Client: An arginine sits on a target strand beside a patch of leucine and valines. How does a nanobody fit such a site? The target is a DUF2917 domain-containing protein from Aquabacterium sp.

Target sequence: MPTPSWHCLPSGGVLRLSLRQGEVLLVRRGRLWLTREGDAVDHLLEAGRGHVSTCAESVVVEAVGAQPCGFERHSVCAVAGSGVVSAAGRG

Starting nanobody: QVQLQESGGGLVQAGGSLRLSCAASGRTSNIFLMAWFRQTPGKEREFVAAITWEDDQTLYADSVKGRLTISRGNAKNTVSLQMNVLKPDDTAVYYCAALSFSEYSSEWYWGQGTQVTVSS

Folding the sequences together gives this model.
Amino acid sequence: MPTPSWHCLPSGGVLRLSLRQGEVLLVRRGRLWLTREGDAVDHLLEAGRGHVSTCAESVVVEAVGAQPCGFERHSVCAVAGSGVVSAAGRG
Amino acid sequence: QVQLQESGGGLVQAGGSLRLSCAASGRTSNIFLMAWFRQTPGKEREFVAAITWEDDQTLYADSVKGRLTISRGNAKNTVSLQMNVLKPDDTAVYYCAALSFSEYSSEWYWGQGTQVTVSS
């Protein structure tokens, strides 16, 4: 298996993810609708776009449009080995 | 592939400031984020800061929060790490890294590192 985890959601497929601080979702194909718990703003991620978690969070992702969605899940902290990644939001 | 070149390291007194730069070259069109890591002898490389390429979202390790600032550099495909109120504990080799994606998967690329030494 590749080091980042690969996910494929059929059109209309929904998945809940528990993301740690410093985790990255990278959309490779299709479109992903991302909803963060406790956040009023939804995010539409096209292929080539992604999401970085600045804190531990739960998100719901949905493959939208007629095509399935393929995305990768990476961790910045896992690449670095040890070390705690701290939240720093958009400025 | 992506090549990364760090610059700006050196010797500085405690409480001082330093600005590191990293220039990316090669196949840079698919960079998702760039980051700084650091390593002291005998320890594992640790995350310092990251910035996303498209929307400049930033992320910092707790140990550097409020003192170090990552930003896009003035030159094309460049990031900077502004380092303020430096402490002897900040002494390390600082590495630039980039997360980019290939035709089939995402890959991390690394620079050669630049030494930062903070004296008391």
């Amino acid at each position: 298996m590749p080091t980042p985890s690969w996910h494929c959601l059929p059109s209309g497929g929904v998945l809940r993810l528990s993301l740690r601080q410093g985790e990255v979702l990278l959309v490779r194909r299709g479109r992903l609708w991302l909803t963060r718990e406790g956040d009023a703003v939804d995010h539409l991620l096209e292929a080539g776009r992604g999401h970085v978690s600045t804190c531990a969070e739960s998100v719901v992702v949905e493959a939208v449009g007629a095509q399935p969605c393929g995305f990768e899940r990476h961790s910045v902290c896992a690449v670095a080995g040890s070390g705690v990644v701290s939240a720093a939001g958009r400025g | 592939q992506v090549q990364l070149q760090e610059s700006g390291g050196g010797l500085v007194q405690a409480g001082g400031s330093l600005r590191l730069s990293c220039a990316a070259s090669g196949r840079t069109s698919n960079i998702f984020l760039m980051a700084w890591f650091r390593q002291t002898p005998g320890k594992e490389r640790e995350f310092v800061a990251a910035i996303t390429w498209e929307d400049d979202q930033t992320l910092y390790a707790d140990s550097v929060k409020g003192r170090l600032t990552i930003s896009r550099g003035n030159a094309k495909n460049t990031v900077s790490l502004q380092m303020n109120v430096l402490k002897p504990d900040d002494t390390a080799v600082y590495y630039c890294a980039a997360l980019s994606f290939s035709e089939y998967s995402s890959e991390w690329y690394w620079g050669q590192g630049t030494q930062v030494t903070v004296s008391s």

Consultant: The structures and outcomes here are all computed predictions, and none is measured. Numbering is sequential along each chain, not by an antibody scheme. The arginine is target R28, which hydrogen-bonds to the binder's CDR3 backbone. Binder F32, in CDR1, rests on target V24, L26, G50 and V52, while the framework reaches the target's helical V76, V79 and A80.

Client: What does L99V do in the binder's CDR3?

Consultant: It ranks worse. L99 lies against target H74, and with valine no reliable pose emerges. The shorter side chain may not reach far enough.

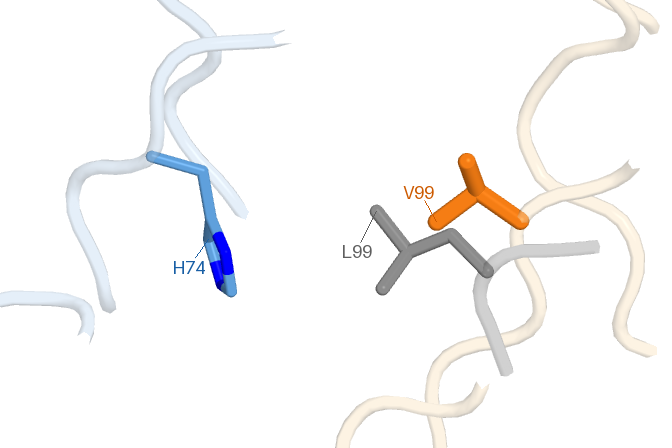
L99V near target H74, with the old side chain gray, the new one orange and target residues blue. The close-ups each come from a single predicted structure, whose polar contacts are dashed; the text counts only contacts that most of the models share.

Client: And E103Y/W108F, in the same loop?

Consultant: The pair outperforms the start in silico and becomes the best design so far. Y103 keeps the backbone hydrogen bond to target R28, and F108 covers target V76 and V79 as tryptophan did. The pose shifts, bringing binder F32 onto target H51, L99 onto target L26, and the S106 backbone into a hydrogen bond with target E72. Neither mutation can be credited alone.

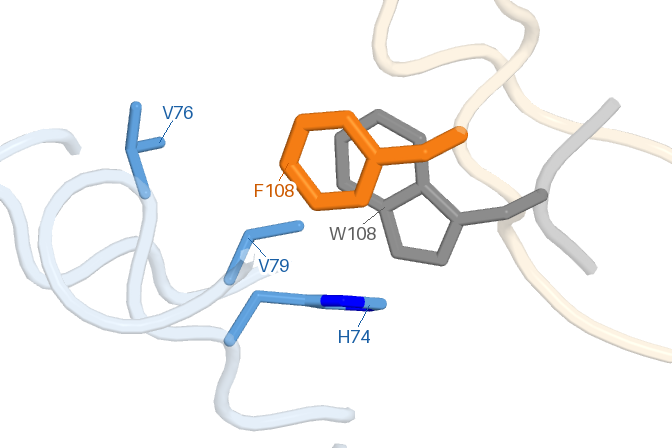
W108F with target H74, V76 and V79.

Client: What about S105P on that design?

Consultant: The ranking is essentially unchanged, so serine stays. Both residues only graze target R28 and E72, with proline also brushing P4. Binder Y104 gains target W6, and a backbone bond to R28 passes from binder S102 to F101, but the new H51 and L26 contacts go. Gains and losses may cancel.

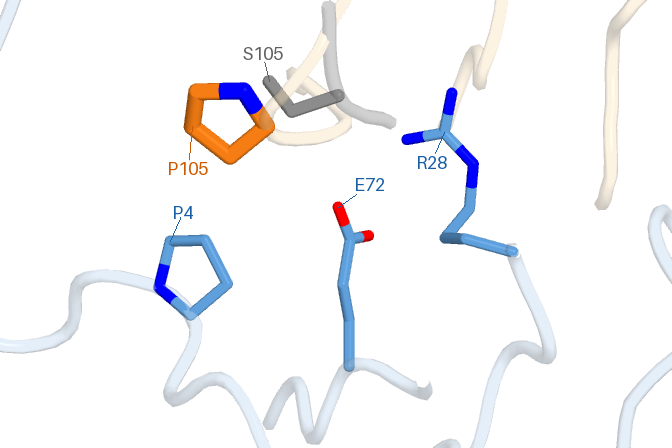
S105P with target P4, R28 and E72.

Client: How does L33F/S102E fare?

Consultant: It ranks far worse, with no dependable pose. Binder L33, in CDR1, had touched target V76, and S102 had bonded to R28 through its backbone. Either larger side chain could crowd the interface.

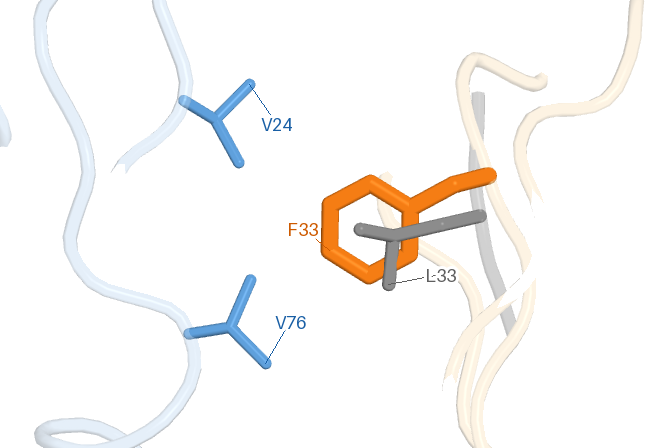
L33F with target V24 and V76.

Client: And L99T?

Consultant: The calculation strongly disfavors it. Leucine by now spans target V24, L26 and H74, whereas threonine holds no lasting contact, and binder Y103 loses its bond to R28. Together with valine, this suggests that short, beta-branched residues cannot fill this largely nonpolar spot.

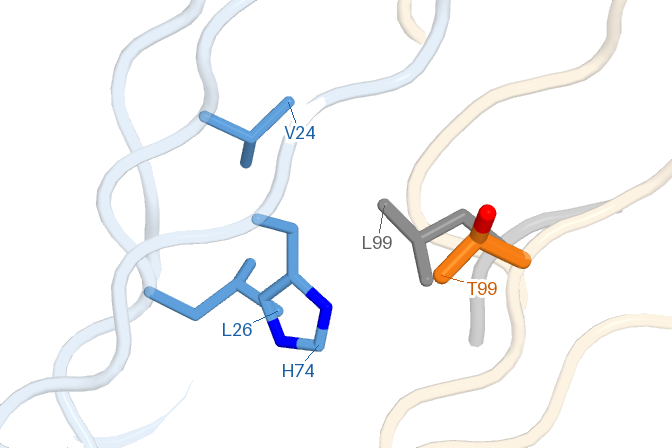
L99T with target V24, L26 and H74.

Client: What happens with S102G?

Consultant: It ranks better and joins E103Y/W108F in the best design so far. The backbone bond to target R28 is there before and after, so the contacts don't explain the gain. Glycine may let the loop bend more comfortably.

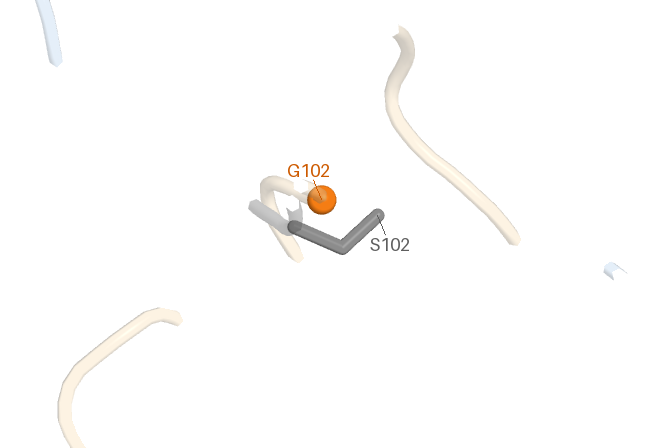
S102G, with no target residue near enough to draw.

Client: What about G102N/Y104L?

Consultant: That is computed to be highly unfavorable. Both positions keep their backbone bonds to target R28, and binder Y60 gains one to target Q21, but packing on target V24, T54 and A80 is lost. A reshaped loop might unseat the binder, though either mutation could be responsible.

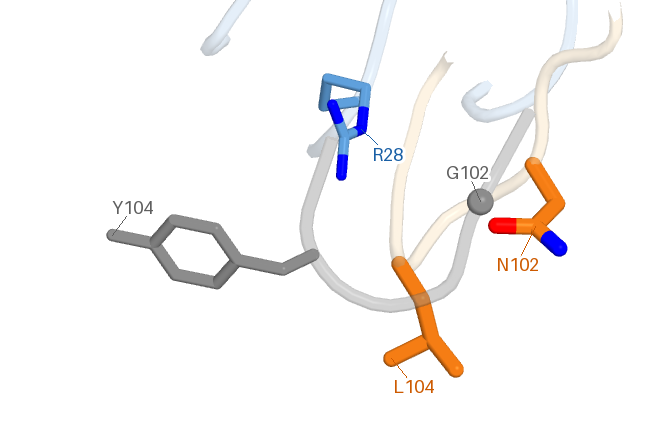
G102N and Y104L with target R28.

Client: And F101D/F108R, both in CDR3?

Consultant: This round underperforms by a wide margin in silico. F101 had lain across target L26, G48 and R49; aspartate instead forms a salt bridge with R28. R108 trades packing on target V76 and V79 for a hydrogen bond to the A78 backbone. The pose moves, shedding contacts with target V24, H51 and A80. The polar gains apparently cannot repay the loss of two aromatic rings.

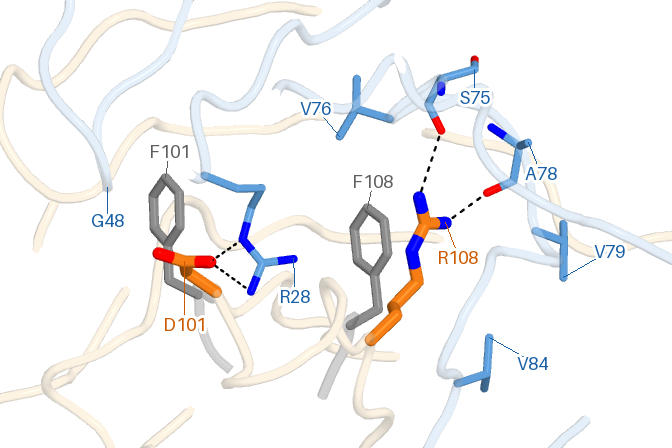
F101D and F108R with target residues including R28, G48, V76, A78 and V79.

Client: How does S105P do with G102 present?

Consultant: Here it ranks worse. Where serine skims target R28 and E72, proline settles on P4, and binder Y104 gains target W6, R28 and E72. Those added contacts don't account for the drop; proline's rigidity may suit this version of the loop less well.

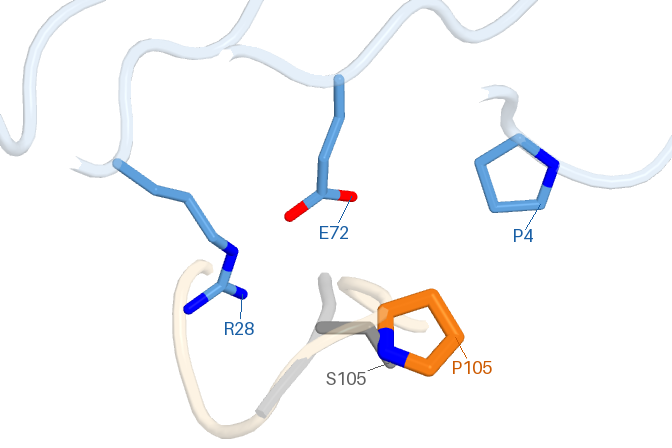
S105P beside target P4, R28 and E72.

Client: And Y103R?

Consultant: The calculation is about indifferent, and tyrosine stays. The backbone bond to target R28 survives, although binder F37 leaves target A80. A contact made by the main chain plausibly tolerates different side chains.

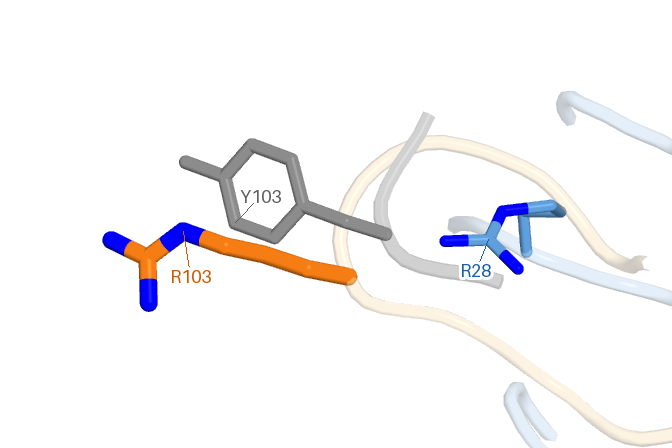
Y103R with target R28.

Client: What does S106T do, further along CDR3?

Consultant: It is computed to be unfavorable. Serine hydrogen-bonds to target R28 and E72, with a further backbone bond to E72. Threonine keeps the first two and touches target H74, but binder L99 loses V24 and H74. The extra methyl may displace that leucine.

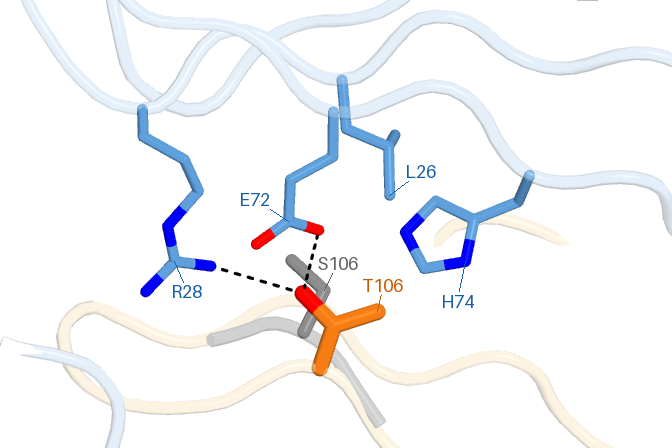
S106T with target L26, R28, E72 and H74.

Client: And S106P?

Consultant: Proline ranks far worse. It presses against target L26, E72 and H74, but has neither a hydroxyl nor a backbone NH, and serine's hydrogen bonds vanish. Binder L99 also loses L26 and H74, again suggesting competition for space.

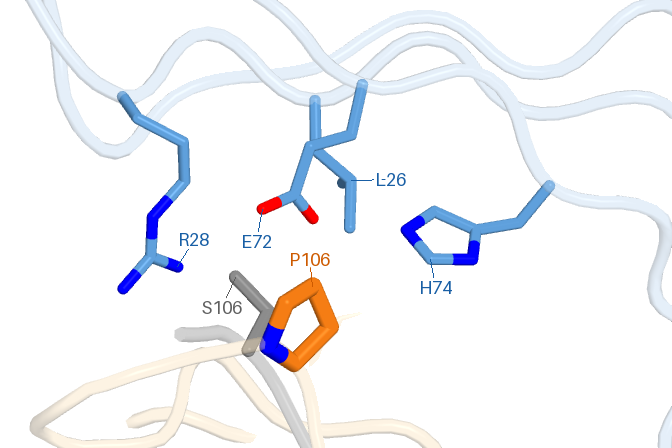
S106P with target L26, R28, E72 and H74.

Client: What about T52I/Y104V?

Consultant: The pair underperforms in silico. In CDR2, I52 meets target V52 as threonine did, and V104 retains the backbone bond to R28. Binder F32 and F37 lose target H51 and A80 respectively, but the cause can't be assigned to one mutation.

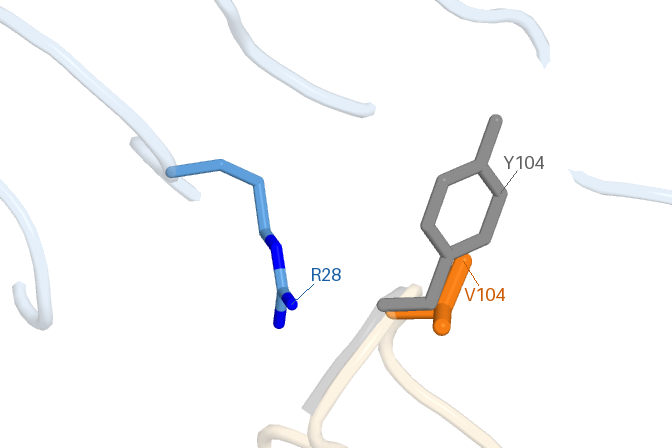
Y104V with target R28.

Client: And T52W alone?

Consultant: It is heavily disfavored by the calculation. Tryptophan lands on target G50 instead of V52, and the binder shifts. Its E44 gains a salt bridge to target R20, but its F32 comes off target V24, G50 and H51. The large ring probably intrudes on F32's space.

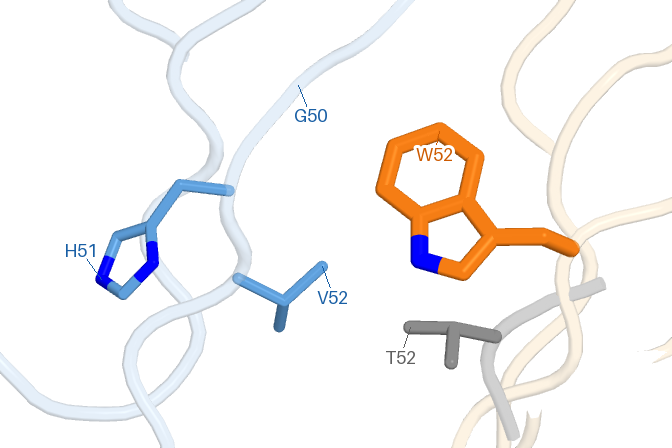
T52W with target G50, H51 and V52.

Client: How about L33W/S106E?

Consultant: It ranks far worse and yields no trustworthy pose. L33 had rested on target V76, and S106 had bonded to target R28 and E72. Tryptophan may be too bulky, or glutamate may be repelled by E72.

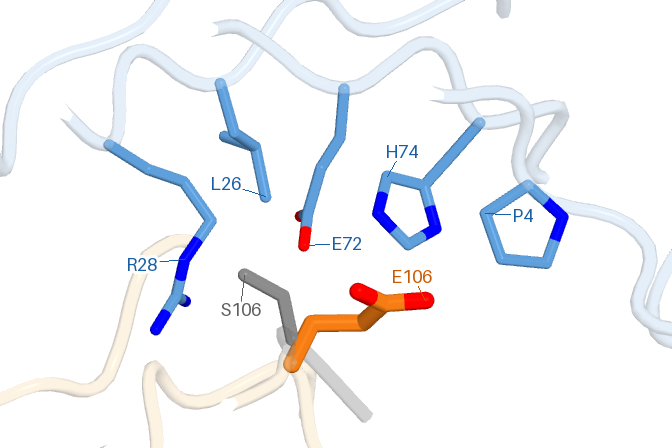
S106E laid onto the earlier design's pose, with target P4, L26, R28, E72 and H74.

Client: What does Y104G do?

Consultant: It ranks about level and is not kept. The backbone bond to target R28 gives way to a glancing touch on R28 and E72, while binder F101 gains packing on R28. The tyrosine ring therefore seems dispensable.

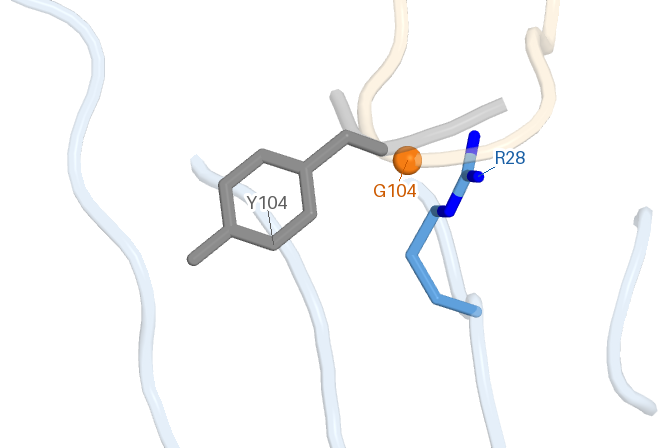
Y104G with target R28.

Client: And S105L/F108R?

Consultant: The calculation disfavors it. L105 leans on target E72, which serine only skimmed. R108 hydrogen-bonds to the backbone of target S75, A78 and V79, but gives up phenylalanine's packing on the valines, and binder S106 loses its bond to R28. Nonpolar cover may matter more here, although arginine is never tried alone.

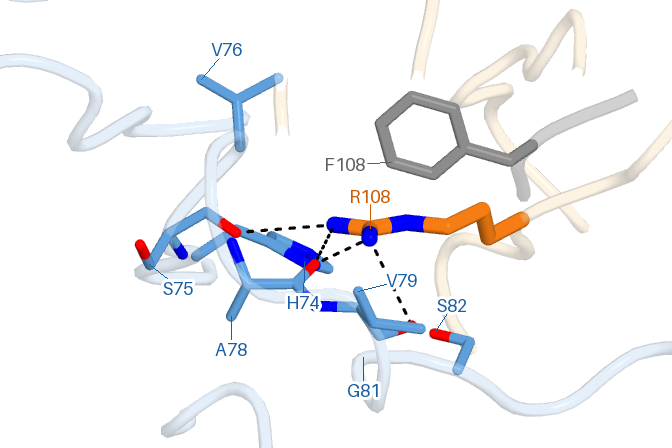
F108R with target residues including S75, V76, A78 and V79.

Client: What about L33K/F108Y?

Consultant: It ranks far worse, and no convincing pose is found. Binder L33 and F108 had both touched target V76. Placing a charge or a hydroxyl against that valine could be costly, but the two effects can't be separated.

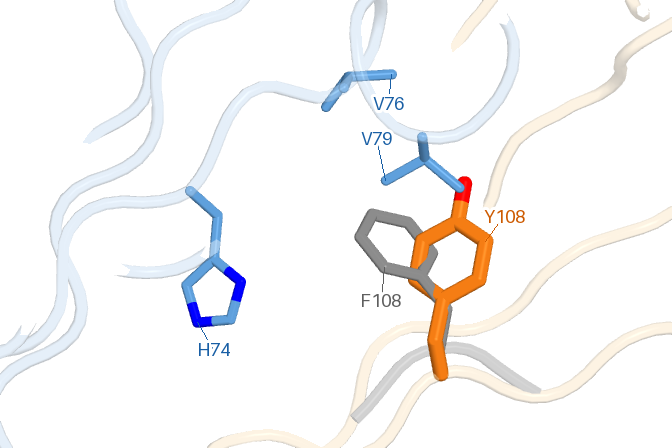
F108Y laid onto the earlier design's pose, with target H74, V76 and V79.

Client: Which design comes out best overall?

Consultant: The one carrying S102G/E103Y/W108F. It ranks far better than the start, with moderate confidence in its predicted interface.

Final sequence: QVQLQESGGGLVQAGGSLRLSCAASGRTSNIFLMAWFRQTPGKEREFVAAITWEDDQTLYADSVKGRLTISRGNAKNTVSLQMNVLKPDDTAVYYCAALSFGYYSSEFYWGQGTQVTVSS

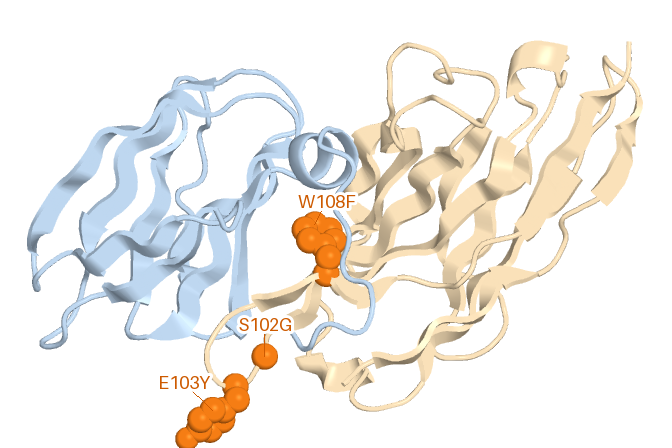
The final complex, with the target pale blue, the binder pale orange and side chains that differ from the start as orange spheres.

Client: So what does this target want from a binder?

Consultant: The predictions favor nonpolar cover on two patches. Binder F32, L99 and F101 cover the strand face around target V24 and L26, where position 99 appears to need leucine's reach. Binder L33, F37, F47, F108 and W110 cover the helical stretch around target V76, V79 and A80, though support for L33 and F108 comes only from paired mutations.

At target R28, the predictions favor backbone hydrogen bonds from binder positions 102 to 104, with glycine at 102 and some freedom of side chain at 103 and 104. Binder position 106 does best with serine, small and able to bond to both R28 and E72.

They argue against shortening binder L99, putting a bulky ring at 52, or using proline at 106 or, with G102 present, at 105. Designs that swap the aromatic or leucine contacts for charges also rank lower, even when a new salt bridge or hydrogen bond appears.